# A helical minibinder for the NB-ARC domain of RPP2B

The binder covered a largely helical surface on the NB-ARC domain of RPP2B, a disease resistance protein from Arabidopsis thaliana. One patch of this surface mixed tyrosines with basic side chains beside a loop. Another, near the domain's C-terminus, was mostly hydrophobic.

Target sequence: ELEKLLMFDNDECVRVVGVLGMTGIGKTTVADIVYKQNFQRFDGYEFLEDIEDNSKRYGLPYLYQKLLHKLLDGENVDVRAQGRPENFLRNKKLFIVLDNVTEEKQIEYLIGKKNVYRQGSRIVIITRDKKLLQKNADATYVVPRLNDREAMELFCLQVFGNHYPTEEFVDLSNDFVCYAKGLPLALKLLGKGLLTHDINYWKKKLEFLQVNPDKELQKELKSSYKALDDDQKSVFLDIACFFRS

Starting binder sequence: SSRRRRRNKMINTFIEMLEQKRESLQEELAEASIDGDKSRMSELIEQIDQVQAMIDILEALRNQ

The two are predicted to dock like this:
Amino acid sequence: ELEKLLMFDNDECVRVVGVLGMTGIGKTTVADIVYKQNFQRFDGYEFLEDIEDNSKRYGLPYLYQKLLHKLLDGENVDVRAQGRPENFLRNKKLFIVLDNVTEEKQIEYLIGKKNVYRQGSRIVIITRDKKLLQKNADATYVVPRLNDREAMELFCLQVFGNHYPTEEFVDLSNDFVCYAKGLPLALKLLGKGLLTHDINYWKKKLEFLQVNPDKELQKELKSSYKALDDDQKSVFLDIACFFRS
Amino acid sequence: SSRRRRRNKMINTFIEMLEQKRESLQEELAEASIDGDKSRMSELIEQIDQVQAMIDILEALRNQ
């Protein structure tokens, strides 16, 4: 499906294809599979992971230099001195994937306009925001949710090692699968959290999730305290002591 | 509650400080990146990761 929209065999166009879907639906996985199966057709290629997080963390200028470095086979390009390196972009057939794009400026900064790229180049924009694709994509692949059977199978593989629940867990398994709404990431996280626990634990966990909507399957950051300098450690400890009060 | 609001105000202040530091480090990283200074880039990435981890902890505390 996504491969069809990319039209890899047509060297007379530059194609921008959107991959649209909810968080956790498997957008990145679908795009990664297509990328790994096809990148060797291209002179330069790069998959930029999680642009929302990485642009906030490291800044768009750094991401752009990282992109150029990979696309131009290790040559550094000074954007300040050269602007956008149009000669290099026109001379190479490129395959670029932008993961988790959330803002128009990210596309403008990292990709710019289609007309600077060599015919045959392909750009994939992975996003949950349909509006970003209306102006920027030639076609859009909407990633479907798992159907009920696929969702149950994925959940059961995580928890039971089988494609189906044991008899005593059937009703609870259905409830958790319903809660996950066909989202692969949610199914995996719920299954991992229930693994090796008894039926009473499952009942309590389900009750908790239904009463306290849990949008964050929060990841604990384990080494963050040790990374702080002494002044930052003091601030963090003051906050912790304040909350104990 | 009053105590929860004062806690969150303090947390927001610290997050703002850390975000300003992150922005400063991002400017240095962009410069190092353009200069091709891989040693400096690695050092700055480590510092940014430390700042981001503190922001993540503070955001988690705010959401309790």
């Amino acid at each position: 499906e996504l491969e069809k929209l990319l039209m890899f065999d047509n060297d007379e166009c530059v194609r921008v294809v959107g991959v649209l879907g909810m968080t956790g639906i498997g957008k990145t996985t679908v795009a990664d599979i297509v990328y790994k199966q096809n990148f060797q057709r291209f002179d330069g290629y790069e998959f930029l992971e999680d642009i929302e997080d990485n642009s906030k963390r490291y800044g768009l200028p750094y991401l752009y230099q990282k992109l150029l470095h990979k696309l131009l086979d290790g040559e550094n390009v000074d954007v300040r001195a050269q602007g956008r390196p149009e000669n290099f972009l026109r001379n190479k057939k490129l395959f670029i994937v932008l993961d988790n794009v959330t803002e128009e400026k990210q596309i403008e900064y990292l990709i710019g306009k289609k007309n600077v790229y060599r015919q045959g180049s392909r750009i994939v924009i992975i996003t949950r925001d349909k509006k970003l694709l209306q102006k920027n994509a030639d076609a859009t692949y909407v990633v479907p949710r798992l159907n009920d059977r696929e969702a149950m199978e994925l959940f059961c593989l995580q928890v039971f090692g089988n494609h189906y629940p044991t008899e005593e867990f059937v009703d609870l398994s259905n409830d958790f699968v319903c809660y996950a709404k066909g989202l692969p990431l949610a199914l995996k996280l719920l299954g991992k959290g229930l693994l090796t626990h008894d039926i009473n634990y499952w009942k309590k966990k389900l009750e908790f999730l239904q009463v306290n909507p849990d949008k964050e399957l929060q990841k604990e950051l384990k080494s963050s305290y040790k990374a702080l300098d002494d002044d930052q450690k003091s601030v963090f400890l003051d906050i912790a002591c304040f909350f104990r009060s | 509650s009053s105590r929860r609001r004062r806690r969150n105000k303090m947390i927001n202040t610290f997050i703002e400080m850390l975000e300003q530091k992150r922005e400063s480090l991002q400017e240095e990283l962009a410069e190092a990146s353009i200069d091709g200074d891989k040693s400096r880039m690695s050092e700055l990435i480590e510092q940014i990761d430390q700042v981001q981890a503190m922001i993540d902890i503070l955001e988690a505390l705010r959401n309790q």

The 64-residue binder met the target with two helices. On helix 1, R7, I11 and F14 lay against the hydrophobic patch, while the stretch from R22 to I34 followed the tyrosine patch to the loop. Helix 2 gathered I45, I48, D49 and Q52 around target R57 and Y58, then returned to the hydrophobic patch with M54 and L61.

All structures were predicted, and every outcome came from comparing modelled interfaces rather than from measurement. Each design was built from the running best and judged against it.

## Nonpolar contacts along both helices

The substitutions F14L in helix 1 and I45N in helix 2 were together disfavored by the calculation. Binder F14 had rested on target V235 and I239, and binder I45 on target Y58. A smaller side chain and a polar one may have covered these surfaces less well, but the new complex was too uncertain to show this.

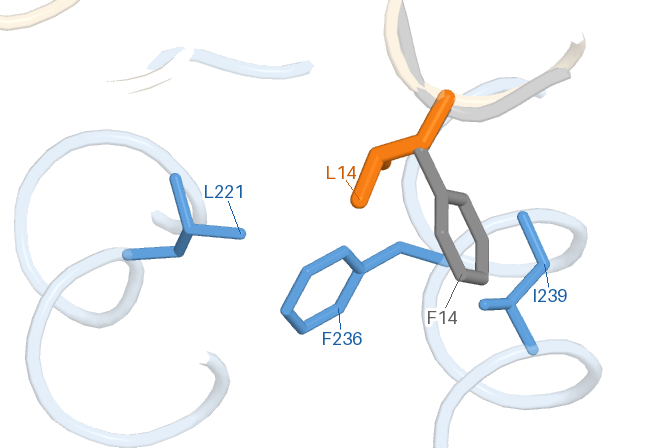
Binder F14L near target L221, F236 and I239, with the old binder overlaid on the new pose, the old side chain gray, the new one orange and target residues blue. In every panel, a dashed line is a polar contact in that particular model; the description keeps to bonds found in a majority of the models.

Computed binding went down with I34V, I45K and A53E. Binder I34 had contacted target Q65, D78 and R80, while binder A53, in helix 2, had only grazed target S224. No reliable pose emerged. Placing a charged lysine where isoleucine had covered target Y58 was a plausible cost, though it was not tested alone.

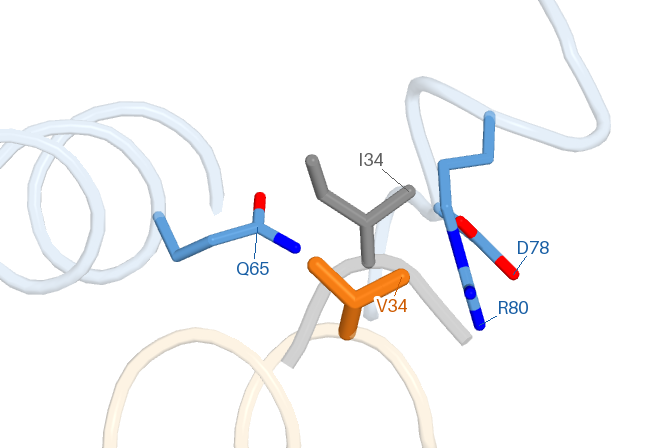
Binder I34V beside target Q65, D78 and R80.

E31D in helix 1 and M54L in helix 2 were predicted to stabilize the complex. Binder E31 had scarcely reached target R80, whereas the shorter aspartate formed a salt bridge with it. Binder position 54 exchanged target L228 for F236 and I239, suitably nonpolar partners for leucine. The pose also shifted, bringing binder F14 onto target F243 and binder I57 onto target L228. Either substitution could have been responsible, and both entered the running best.

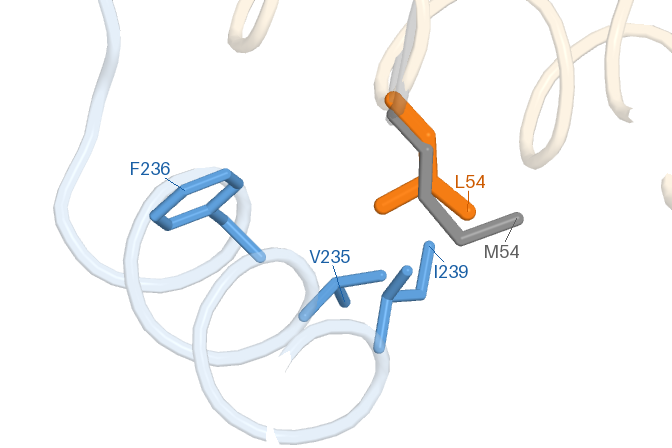
Binder M54L with target V235, F236 and I239, the old binder overlaid on the new pose.

## The tyrosine patch and its neighboring loop

The design carrying A30L, M41E and Q50P was strongly favored by the calculation. In helix 1, A30 had only brushed target P61 and Y62, but leucine reached target P61, Q65, V79 and R80, apparently filling space between helix and loop. In helix 2, M41 had hardly met target Y62; glutamate lay against that ring, hydrogen-bonded to it and formed a salt bridge with target K66.

Binder Q50 had lacked a steady partner, and proline only skimmed target Q232. Elsewhere, binder R22 regained a hydrogen bond to the backbone of target K56. The contacts suggested binder L30 and E41 as the main contributors, although neither was isolated. All three substitutions were carried forward.

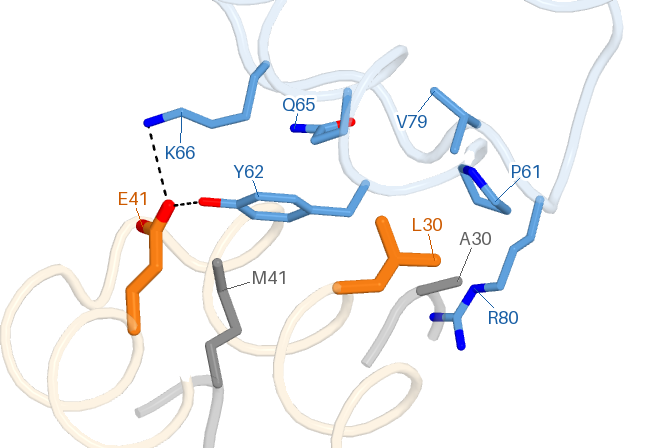
Binder A30L and M41E among target P61, Y62, Q65, K66, V79 and R80.

Combining E41M, I45F and D49E in helix 2 was predicted to destabilize the complex. Binder M41 still touched target Y62 but could form neither the hydrogen bond to it nor the salt bridge to target K66. Binder F45 added target Y62 to the existing Y58 contact, and binder E49 preserved aspartate's bonds to target R57 and Y58. The lost polar bonds at position 41 thus seemed the likeliest cause.

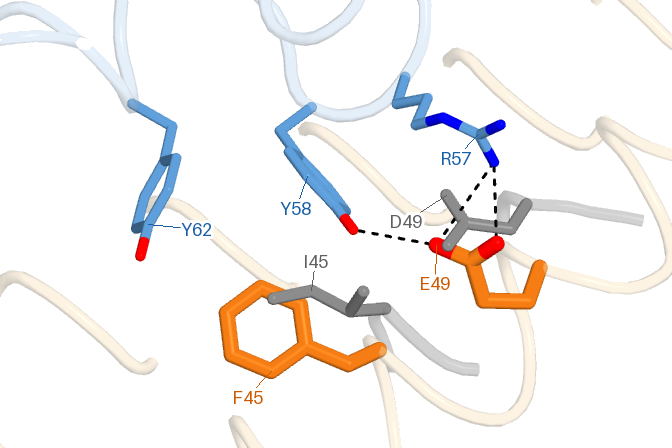
Binder D49E and I45F against target R57, Y58 and Y62.

With M10G, Q26F and A53F, computed binding fell steeply. Binder M10 and A53 had made no lasting contacts, but Q26, in helix 1, had hydrogen-bonded to the backbone of target K56 and R57 while lying against R57 and Y58. Phenylalanine cannot make such bonds, and glycine tends to weaken helices. Both explanations remained inferences, since the binder could not be placed reliably.

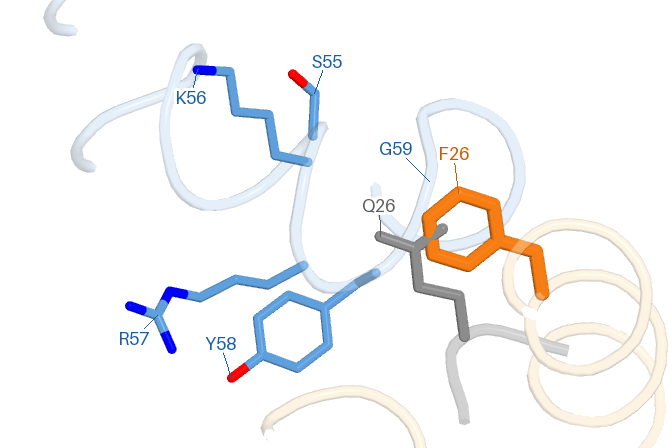
Binder Q26F beside target K56, R57 and Y58.

Q26L, D31W and P50T were strongly disfavored as a set. Leucine removed the amide that had bonded to the target backbone, and tryptophan removed the charge paired with target R80. Binder P50 had little direct contact to lose. The two polar losses may have mattered most, but the resulting pose was too doubtful to interpret.

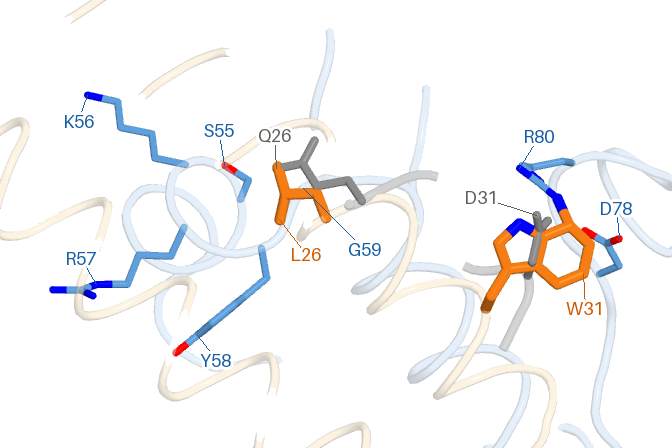
Binder Q26L and D31W with target K56, R57, Y58, D78 and R80.

## The hydrophobic patch

M10I and I11L, early in helix 1, left computed binding essentially unchanged. Binder position 10 had no steady partner before or after, and L11 lost the contact that isoleucine had made with target F243. Small gains, including binder I57 against target Q232 and V235, may have compensated. The running best was retained.

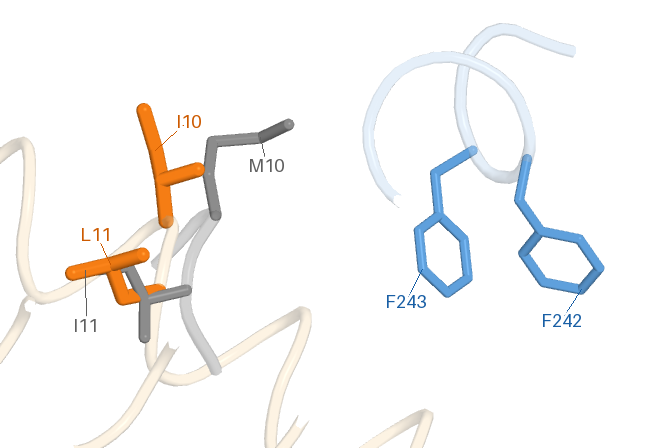
Binder M10I and I11L near target F242 and F243.

The calculation was about neutral toward F14W with I57Y. Binder F14 had touched target I239, and I57, in helix 2, had touched target F236. In the shifted pose neither larger side chain held a contact, which suggested that these particular interactions contributed little. Neither substitution was kept.

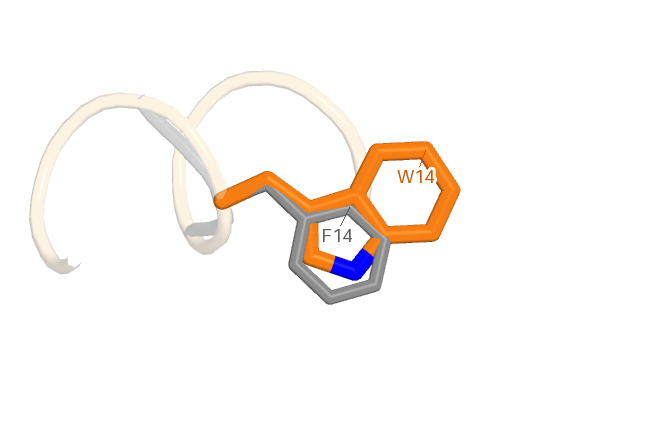
Binder F14W, with the old binder overlaid on the new pose and no target residue near enough to draw.

## Helix 1 across the tyrosine patch

L29Y and I34N were predicted to destabilize the complex greatly. Binder Y29 lay on target Y58 and Y62, as leucine had, while binder N34 traded packing against target Q65 and D78 for a hydrogen bond to Q65. The binder moved, separating its L30 from target V79 and breaking the hydrogen bonds from its R22 to target K56 and its E41 to target Y62. Accommodating the larger ring or the polar amide may therefore have disturbed neighboring contacts.

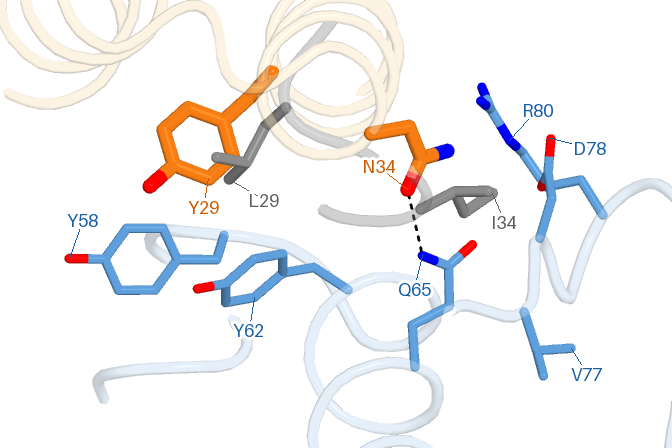
Binder I34N and L29Y with target Y58, Y62, Q65 and D78.

For R22K, Q26V and I57Q, computed binding went down slightly. Binder K22 preserved arginine's hydrogen bond to the backbone of target K56. Binder V26 lost glutamine's backbone bonds but still touched target Y58. Binder Q57 stayed against target F236 and added a hydrogen bond to target S224. That gain, or the ease of fitting a small valine, may have limited the cost.

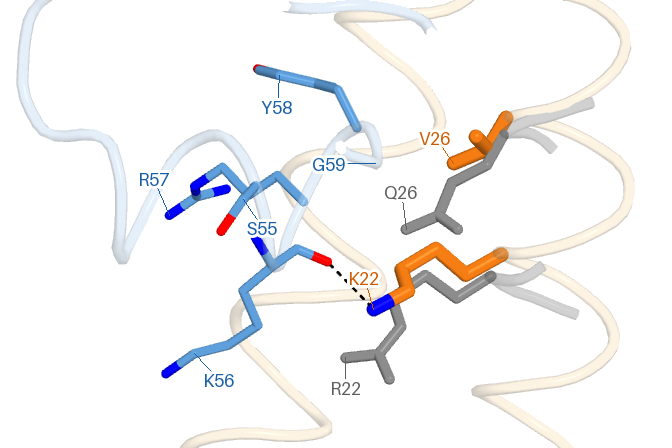
Binder Q26V and R22K beside target K56, R57 and Y58.

Pairing Q26Y with L30D was heavily disfavored. The design gave no dependable pose, so only the former contacts offered clues. Tyrosine put a bulky ring where glutamine had met the target backbone. Aspartate put a charge where leucine had nestled against target P61 and V79, a setting in which shedding its water would probably be costly.

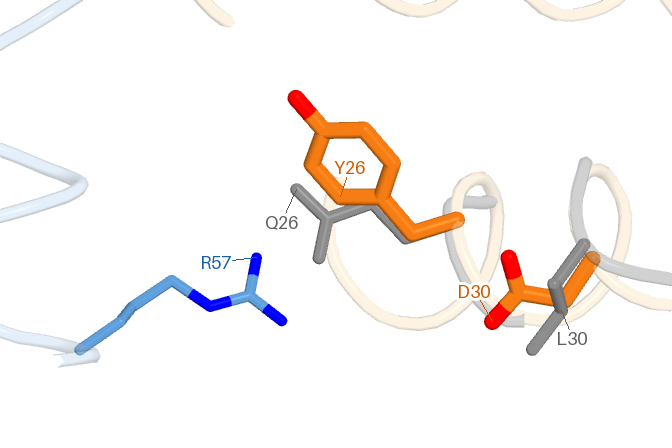
Binder Q26Y and L30D with target R57, the old binder overlaid on the new pose.

Q26M, L29V and D31Y brought a large drop in computed binding. Binder M26 lay along target R57, Y58 and G59 without glutamine's hydrogen bonds. Binder V29 kept target Y62 but no longer reached Y58, and binder Y31 replaced the salt bridge to target R80 with a hydrogen bond. Binder E27 paired with R80 instead, but binder L30 lost target V79 and binder D56 approached the like-charged target E220. Several losses probably added up.

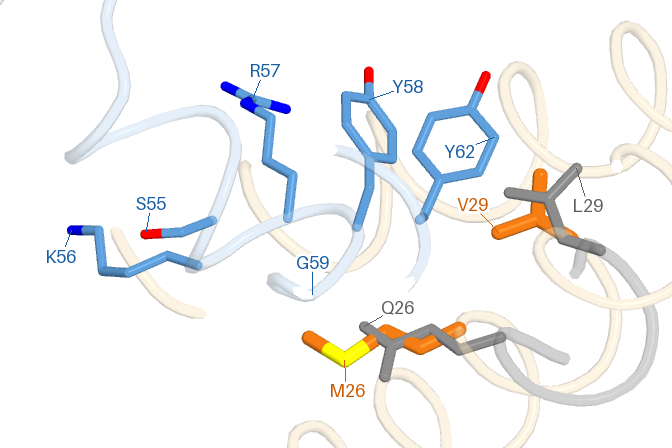
Binder Q26M and L29V against target R57, Y58, G59 and Y62.

## The rim of the interface

I34V with P50A made no appreciable difference to predicted stability. Binder V34 kept target D78 but lost Q65, and binder A50 gave up proline's glancing contact with target Q232. The pose shifted, and binder Q64 gained a hydrogen bond to target D230. Proline appeared dispensable, but the running best stayed in place.

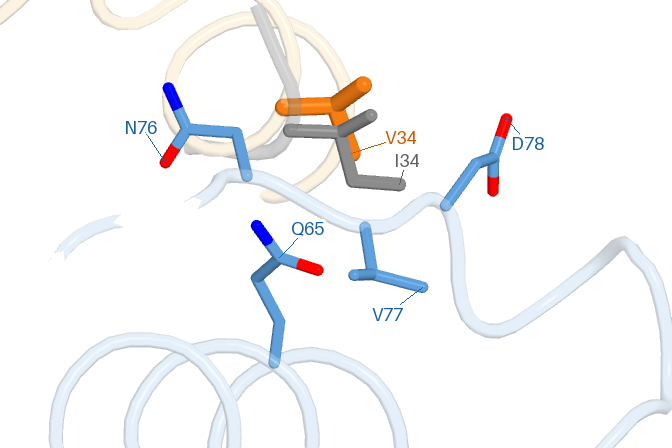
Binder I34V near target Q65, V77 and D78, the old binder overlaid on the new pose.

When I34V was combined with R5E, computed binding held level. Binder V34 again touched only target D78. Position 5, near the start of helix 1, had no persistent contact with either charge, which probably explained why the reversal was tolerated. The design was not adopted.

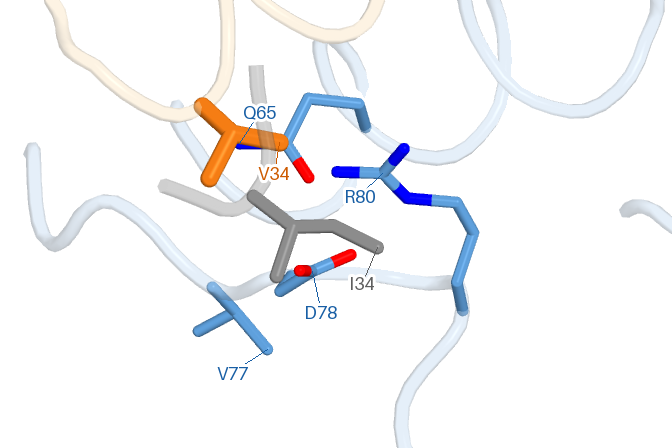
Binder I34V with target Q65, V77, D78 and R80.

F14L together with I34V was neither favored nor disfavored. Binder L14 lost the contact with target I239, while binder V34 retained both target Q65 and D78. Neither was kept. Their tolerance here pointed toward binder position 45 as a cause of the two earliest losses, although the surrounding sequence had since changed.

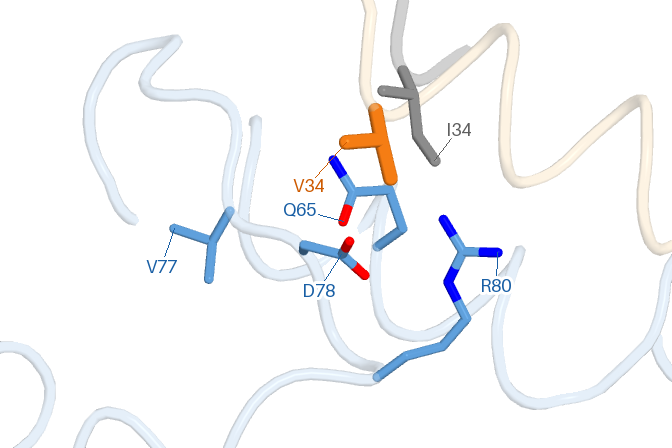
Binder I34V alongside target Q65, D78 and R80.

## Helix 2 around target R57

Q52H and A53E were predicted to stabilize the complex. Binder Q52 had simply leaned on target R57; histidine also contacted target D53 and K56 and hydrogen-bonded to that aspartate. Binder A53 had lacked a steady partner, whereas glutamate formed a salt bridge with target R57, joining binder D49 at that positive charge. Both substitutions were kept, their separate contributions unresolved. A53E had earlier appeared in a disfavored design, a reminder that a combined outcome need not apply to each member.

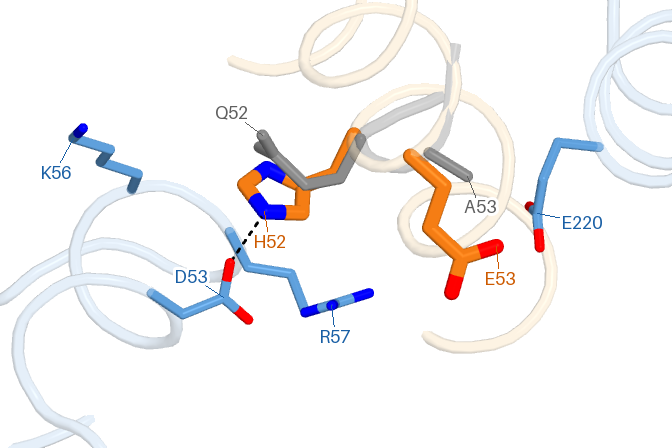
Binder Q52H and A53E with target D53, K56, R57 and E220, the old binder overlaid on the new pose.

## The whole interface

This design was the overall best, with computed binding far above that of the start. It carried A30L, E31D, M41E, Q50P, Q52H, A53E and M54L, and its interface was predicted with confidence.

Final binder sequence: SSRRRRRNKMINTFIEMLEQKRESLQEELLDASIDGDKSRESELIEQIDPVHELIDILEALRNQ

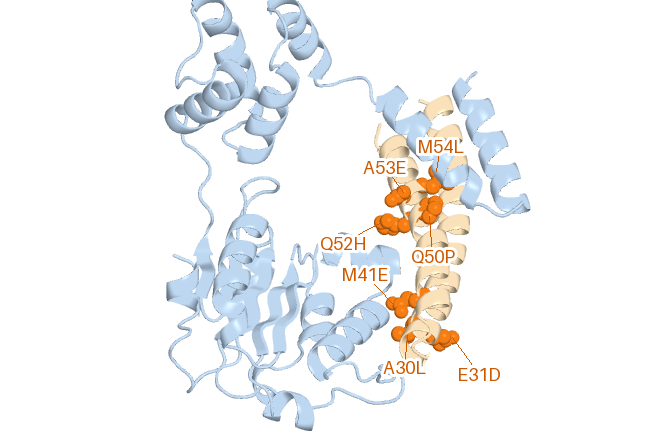
The final complex, with the target pale blue, the binder pale orange and side chains that differ from the start as orange spheres.

The predictions favored a binder closely fitted to the tyrosine patch and loop. On helix 1, this meant glutamine at 26 for the target backbone, leucines at 29 and 30 for packing, and isoleucine or valine at 34. On helix 2, it meant isoleucine at 45 against target Y58 and histidine at 52 beside target D53. Acidic binder residues answered the basic surface: D31 paired with target R80, E41 with target K66, and D49 and E53 with target R57. At the hydrophobic patch the favored designs carried binder L54, while positions 11, 14 and 57 accepted some variation.

The calculation disfavored every design that replaced binder Q26, slightly with valine and strongly with larger side chains. It also disfavored designs that changed binder L29 or I45, put a charge at 30 or an amide at 34, or removed the acids at 31 or 41. Because these substitutions always came in combinations, they marked changes to avoid without establishing the cost of any single one.